The target is an SMI1/KNR4 family protein from Acinetobacter.

Target sequence: MPFPLDEKFITAAEQQLGFTFPKKYKAKMQIENGGEFGISFSDEYEDGDDIEPWWLFSFQDTSDVKRTKRTMNHLIAENKTIREIEGFPENSIAIAYNHTGDYLLMRAEESLQLSEEIYLRRHEYSDFISLAANSIEDFLAQ

Starting binder sequence: PPPFPSLSPIVLLAAFIVLASFLDRAERRGGGPFDHAYEELDRLYAELQRQGIDPEEYEDEYEDEDEDDEEVERQFRAVMRRLRAA

Computed backbone of the complex, before any changes:
């Protein structure tokens, strides 16, 4: 189970990335830094057979050794590699991943403010991005 | 120049503990080979020694009661990825 997170680590990540995270996302991450969840993307097939596990990237938390160990795969470190993928959307930050290399993204348009909306990028085609939810709260309630 | 210029001392220590803990478990279960991971462990140890940090003083951190094998492996893979990026 993920740990609560001091806001200072989110602020540090914003300063490193040059983006500002949306309010609902920051509120969620302060309560629970990361987490695992199951998402169904297909209602056309069968009941319950399309639940797909997803993991939120955590923010780096260096409060102590235990938290540092648990947040080794933090959002900043992972995005350094992910954003180098050919065709990865500009001004976008990956916030979650699954087993098949798909990502959930937040996007900034003209400002450096990342969206409340959550977008899905499938690994099969780099340019195909679809709206997954209107916010992290709506996404996790699914 | 330091071999891990982008990693702070607490991150270096945590990375060492993660690698050491994973490799100890993997060898007991007959896993391997992990030659590259052992090379990184040696590099981390040398850097910690250079900084005056003794990872043996943190032995209580090698076992985490809330970690299962899947979590330990996830941490290991994350460390290896971060060491390659550093």
């Amino acid at each position: 189970m993920p740990f609560p997170l001091d806001e200072k680590f989110i602020t540090a990540a914003e300063q490193q990335l040059g983006f500002t995270f949306p309010k609902k996302y920051k509120a969620k991450m302060q309560i629970e830094n990361g987490g695992e969840f199951g998402i169904s993307f297909s209602d056309e097939y069968e009941d319950g057979d399309d639940i797909e596990p997803w993991w939120l990237f955590s923010f780096q938390d260096t409060s102590d050794v235990k938290r540092t160990k648990r947040t080794m795969n933090h959002l900043i470190a992972e995005n350094k590699t992910i954003r180098e993928i050919e065709g990865f959307p500009e001004n976008s930050i990956a916030i979650a991943y699954n087993h098949t290399g798909d990502y959930l993204l937040m996007r900034a348009e003209e400002s450096l403010q990342l969206s409340e909306e959550i977008y899905l990028r499938r690994h099969e085609y780099s340019d195909f991005i679809s709206l997954a939810a209107n916010s992290i709260e709506d996404f996790l309630a699914q | 120049p330091p071999p891990f210029p982008s990693l702070s001392p607490i991150v270096l220590l945590a990375a060492f503990i993660v690698l050491a803990s994973f490799l100890d478990r993997a060898e007991r279960r007959g896993g391997g080979p992990f030659d590259h991971a052992y090379e990184e462990l040696d590099r981390l140890y040398a850097e910690l020694q250079r900084q005056g940090i003794d990872p043996e003083e943190y032995e209580d951190e090698y076992e985490d009661e809330d970690e299962d094998d899947e979590e330990v492996e996830r941490q290991f893979r994350a460390v290896m990825r971060r060491l390659r990026a550093a």

All structures and effects on binding described here were computed from predictions of the interface, and none was measured.

## Mutant 1: I17V

I17V had no appreciable predicted effect relative to the parent, meaning the best design so far, here the starting binder. Both isoleucine and valine at this helix 1 position lay against target K69, so the extra carbon of isoleucine appeared dispensable. The parent kept I17.

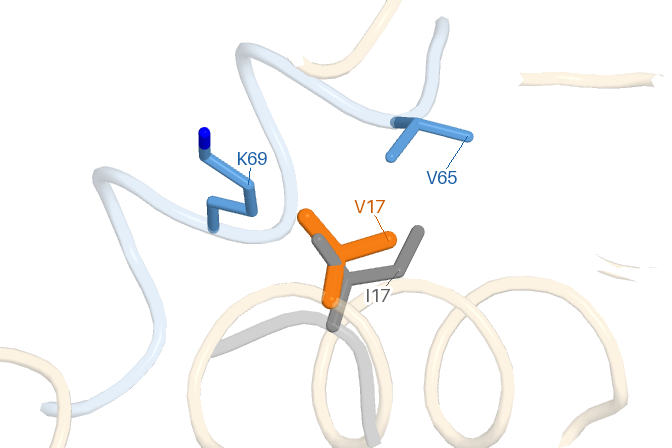
I17V beside target V65 and K69, with the old side chain in gray, the new one in orange and target residues in blue. Dashes in these pictures mark polar contacts in a single prediction; the text counts only contacts that most of the models share.

## Mutant 2: I10V, D64G, D66E

Together, I10V, D64G and D66E were expected to reduce affinity. In helix 1, V10 still touched target T62 and V65 but no longer reached target D64. In the binder's acidic loop, G64 gave up salt bridges to target K66 and R70, and E66, despite keeping its charge, lost its bridge to R70. Poorer charge pairing was a plausible cause, although no mutation was tested alone. None was retained.

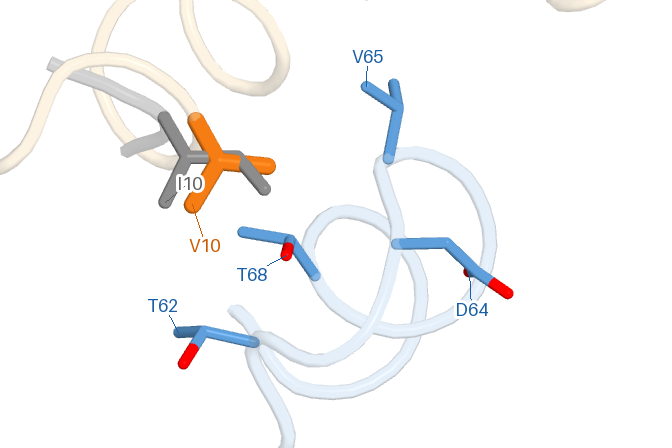
I10V with target T62, D64, V65 and T68.

## Mutant 3: E67W, A78R

The predicted effect of E67W with A78R was negative, and the parent stood. The loop tryptophan rested on target K69 and R70, which glutamate had only grazed. In helix 4, A78 had fitted against target M72 and N73, whereas arginine met only N73. Binder R82 also lost M72, and gains elsewhere, including a salt bridge from binder E61 to target K69, did not compensate.

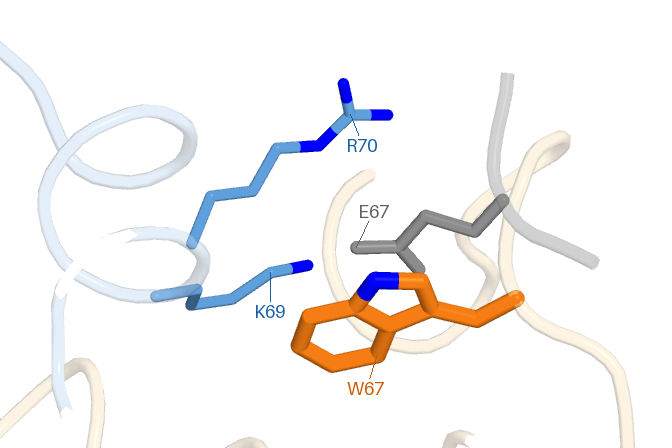
E67W next to target K69 and R70.

## Mutant 4: A14V

A14V was predicted to reduce affinity and was discarded. Alanine in helix 1 sat against target T68 and K69, and valine added V65 and M72. Meanwhile, binder R81 gained a hydrogen bond to target N73, and binder R82 lost target M72. More contact was therefore no guarantee of improvement. The branched side chain may have crowded a close fit, and valine also favors helices less than alanine does.

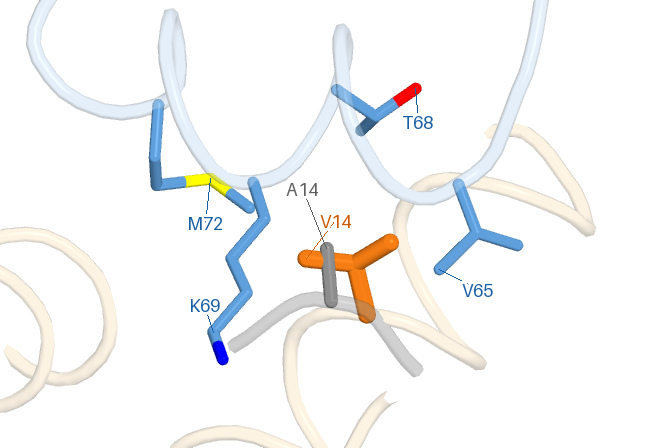
A14V among target V65, T68, K69 and M72.

## Mutant 5: I10L, D64S

Combining I10L with D64S had a negative predicted effect, so neither was kept. Leucine preserved the contacts of isoleucine with target T62, D64 and V65. Serine in the binder loop, however, merely brushed target R70, where aspartate had formed salt bridges with both K66 and R70. The missing charge seemed the likelier cause, consistent with mutant 2, although a cost from leucine could not be excluded.

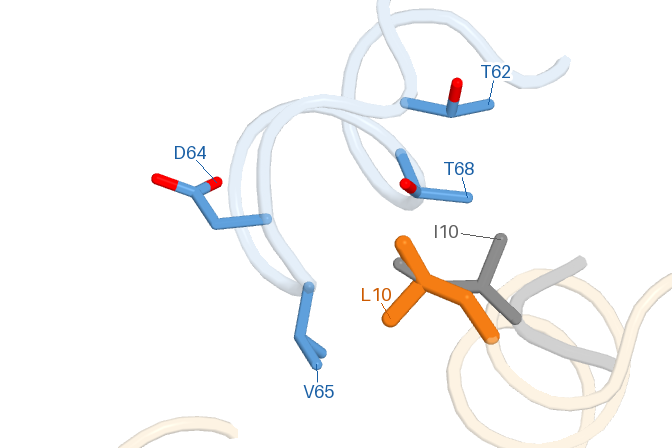
I10L facing target T62, D64, V65 and T68.

## Mutant 6: I10E, A78Q

Lower affinity was expected from I10E and A78Q, and the parent was unchanged. E10 held only target T62, losing D64 and V65; a carboxylate is a poor match for an acidic residue and a hydrophobic one. Q78 lost target M72, as R78 had, suggesting that a small side chain fitted there best. Losses elsewhere included the salt bridge between binder D64 and target R70.

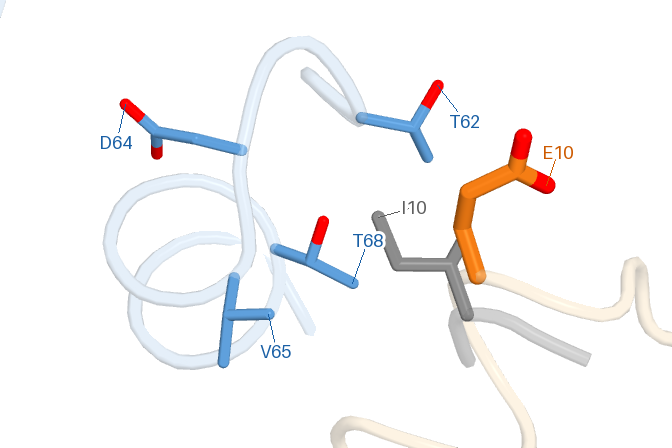
I10E near target T62, D64, V65 and T68.

## Mutant 7: P3A

P3A was expected to enhance affinity, and this mutant became the parent. Position 3 lay in the binder's N-terminal loop, where neither proline nor alanine made a lasting contact with the target. The contacts did not explain the gain.

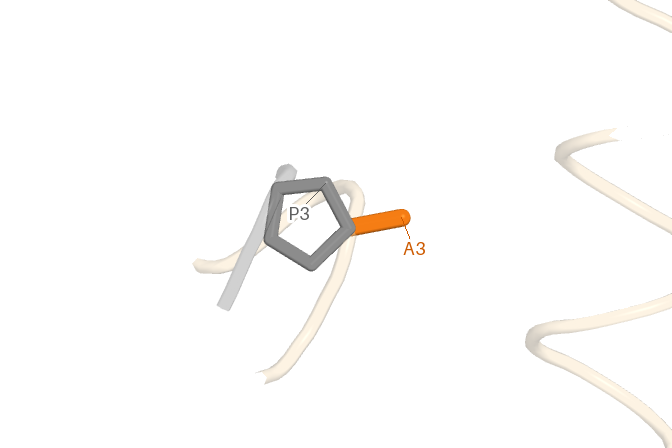
P3A, with no target residue close enough to draw.

## Mutant 8: A15L, V18F, E61S

For A15L, V18F and E61S, the predicted effect was strongly negative. In helix 1, L15 made fuller contact with target M72 than alanine had, but the bulky F18 nearly lost target K69. In helix 3, S61 kept a backbone hydrogen bond to K69 while losing target V65.

Binder D64, D66 and E67 all lost their salt bridges to target R70, while helix 4 gained contacts with target N73, E78 and Y97. This pattern suggested that the binder had shifted at the expense of its acidic loop. The set was rejected.

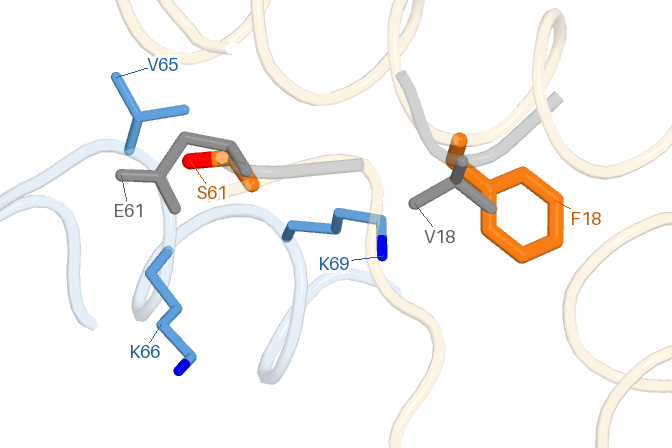
E61S and V18F with target V65, K66 and K69.

## Mutant 9: L12I, E27Q, R43A

L12I, E27Q and R43A left predicted affinity about the same and were not carried forward. These positions in helices 1 and 2 had no persistent target contact before or after mutation. A salt bridge appeared between binder E67 and target K69, without evident net benefit.

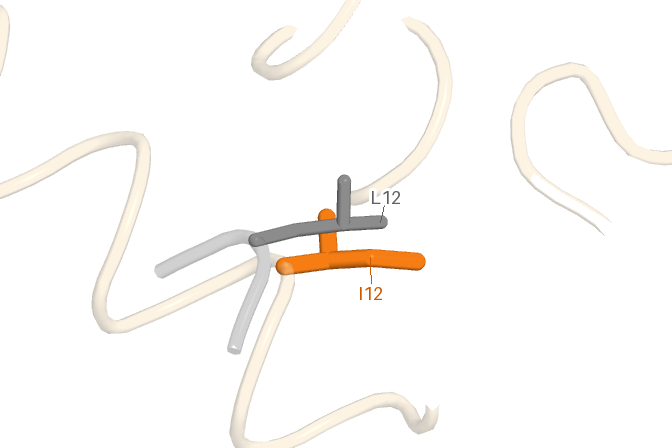
L12I, with no target residue within drawing range.

## Mutant 10: I17M, R74W

The pair I17M and R74W was expected to reduce affinity and was dropped. M17 touched target V65 in place of K69. In helix 4, arginine had skimmed target W55 and Y97, whereas tryptophan lay against N73, E78 and Y97. Elsewhere, binder Y58 lost target V65, binder E61 lost its backbone hydrogen bond to K69, and binder R82 lost M72. The new aromatic contacts may have been worth less than the established ones that disappeared.

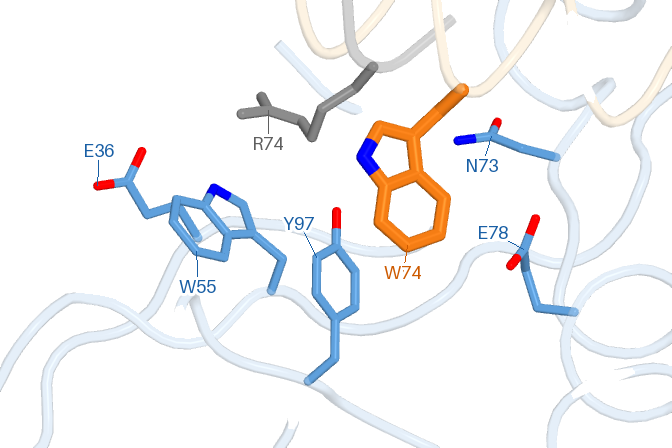
R74W with target E36, W55, N73, E78 and Y97.

## Mutant 11: A14G, D64N, E67K

A large loss of affinity was predicted for A14G, D64N and E67K, so the parent remained. The mutant could not be placed reliably on the target, leaving only the old contacts as a guide. Glycine removed the methyl group that had met target T68 and K69. Binder D64 and E67 had both paired with target R70, and neutralizing one while reversing the other probably weakened the attraction to this basic patch.

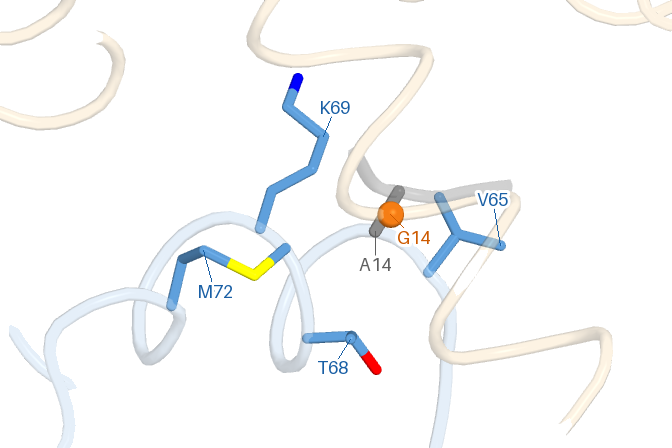
A14G laid onto the parent's pose, with target V65, T68, K69 and M72.

## Mutant 12: V18N, Q75W

The predicted effect of V18N with Q75W was positive, and both entered the parent. N18 preserved the contact of valine with target K69 and added a hydrogen bond to its backbone. In helix 4, Q75 had scarcely reached target K69 and R70. Tryptophan settled against R70 and N73, with hydrogen bonds to N73 and the R70 backbone.

Binder E67 also gained a salt bridge to target K69, although binder D66 lost target R70 and binder R82 loosened from target M72 and H74. Both new side chains combined surface contact with a bond to the target's main chain, which may explain the gain, but their shares could not be separated.

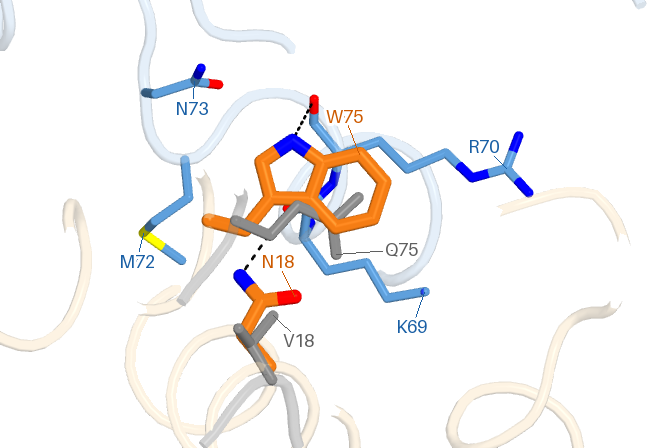
Q75W and V18N alongside target K69, R70, M72 and N73.

## Mutant 13: E47D

E47D was essentially neutral in the prediction and was not adopted. It shortened an acidic side chain in helix 2, and neither version engaged the target consistently.

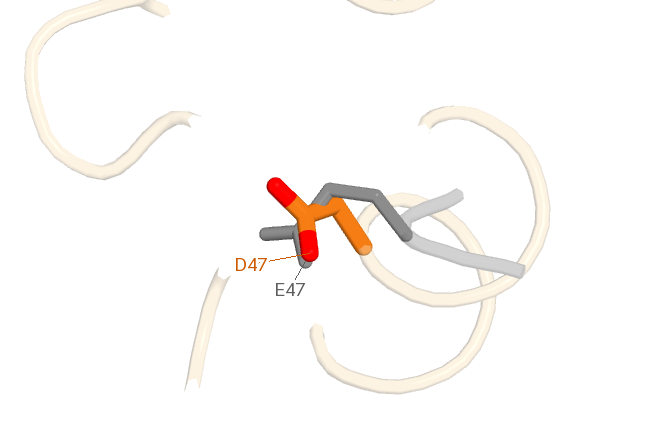
E47D, with no target residue near enough to show.

## Mutant 14: I10V, Y58W, W75F

I10V, Y58W and W75F were expected to reduce affinity sharply and were rejected. No dependable binding arrangement emerged. In the parent, binder I10 and Y58 both touched target V65, so shrinking one and enlarging the other may have spoiled that fit. Phenylalanine also lacked the ring NH of W75, a residue that had hydrogen bonded to target R70 and N73. Any of these changes could have contributed.

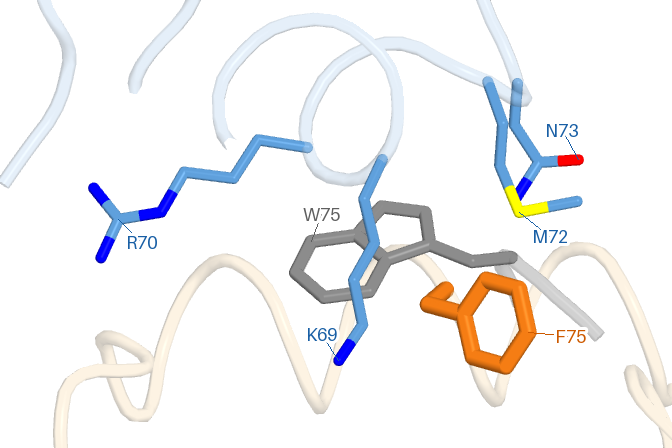
W75F with target K69, R70, M72 and N73.

## Mutant 15: A15W, Y58M

A15W with Y58M had a strongly negative predicted effect, and the parent was kept. The mutant's position on the target was uncertain. Binder A15 had lain at the edge of target M72, perhaps with too little room for tryptophan, while methionine replaced the helix 3 ring that had rested on target V65. Both mutants that enlarged position 15 fared badly, as did both that replaced Y58, but each carried other mutations.

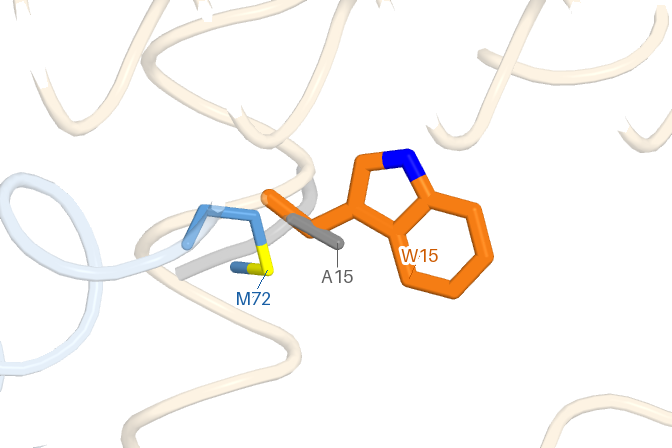
A15W superimposed on the parent's pose, beside target M72.

## Mutant 16: E39R, E73D, R82Q

Enhanced affinity was expected from E39R, E73D and R82Q, and all three passed into the parent. Binder positions 39 in helix 2 and 73 in helix 4 made no stable target contact in either form. Further along helix 4, R82 had only glancing contact with target Q60, M72 and H74. The shorter, neutral glutamine hydrogen bonded to the M72 backbone and leaned on target A77, while binder W75 gained contact with M72. R82Q was thus the most plausible contributor, though it was not tested alone.

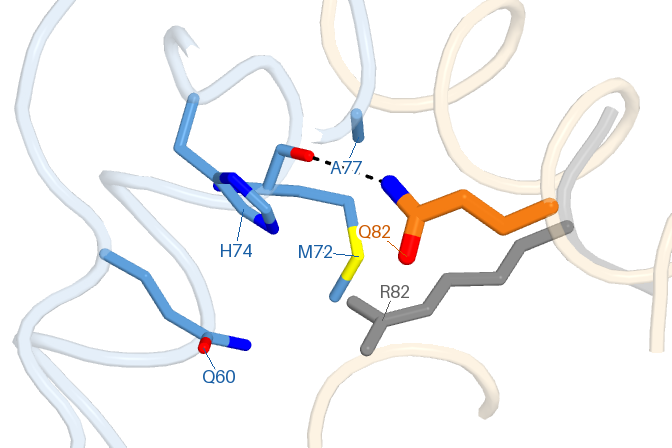
R82Q among target Q60, M72, H74 and A77.

## Mutant 17: E61L

E61L was predicted to reduce affinity greatly and was not retained. Glutamate in helix 3 had lain against target K66, and with leucine no reliable complex was obtained. Because this mutation stood alone, it identified position 61 as sensitive. An acidic side chain probably suited the nearby target lysines in a way that leucine could not, a reading also compatible with the E61S result in mutant 8.

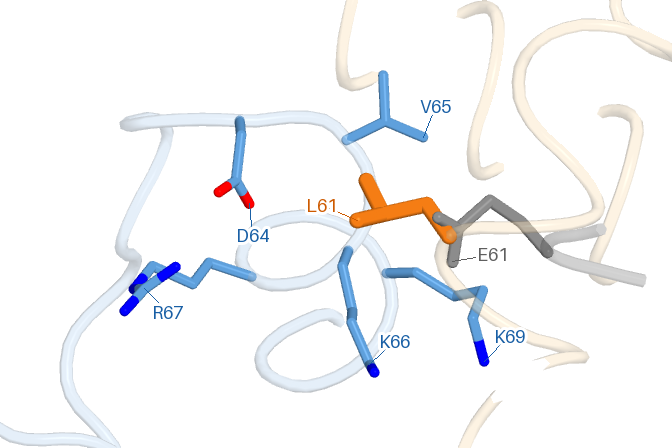
E61L placed on the parent's pose, with target D64, V65, K66, R67 and K69.

## The final design

Mutant 16 was the best design overall, carrying P3A, V18N, E39R, E73D, Q75W and R82Q. Its predicted binding was far better than that of the starting binder, and its interface was modelled with confidence.

Final binder sequence: PPAFPSLSPIVLLAAFINLASFLDRAERRGGGPFDHAYRELDRLYAELQRQGIDPEEYEDEYEDEDEDDEEVDRWFRAVMRQLRAA

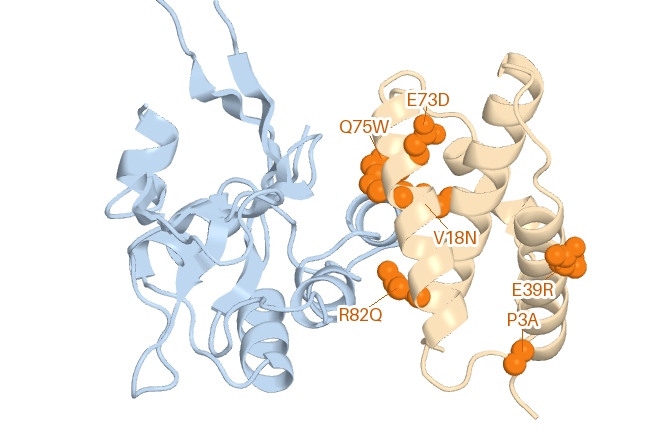
The final complex, with the target in pale blue, the binder in pale orange and side chains that differ from the start as orange spheres.

Against this target, the predictions favored acidic side chains facing the basic patch of K66, K69 and R70. Binder D64 and E67 supplied salt bridges there, and E61 lay against K66. Beside them, binder I10, L13 and Y58 gave target V65 hydrophobic cover, a small A14 fitted against T68 and K69, and either isoleucine or valine served at position 17.

The favored designs also offered hydrogen bonds to the target backbone, from binder N18 to K69, W75 to R70 and Q82 to M72. Binder W75, A78 and V79 surrounded target M72 with nonpolar surface. Completing the interface, binder E70 bonded to target H99, binder R74 met target W55 and Y97, and binder R81 paired with target E78.

The clearest substitutions to avoid were leucine at binder position 61 and valine at 14, each unfavorable on its own. With less certainty, because the mutations came in groups, the predictions also disfavored removing the loop's negative charges, placing large side chains at 15 or 78, and replacing I10, Y58, R74 or W75.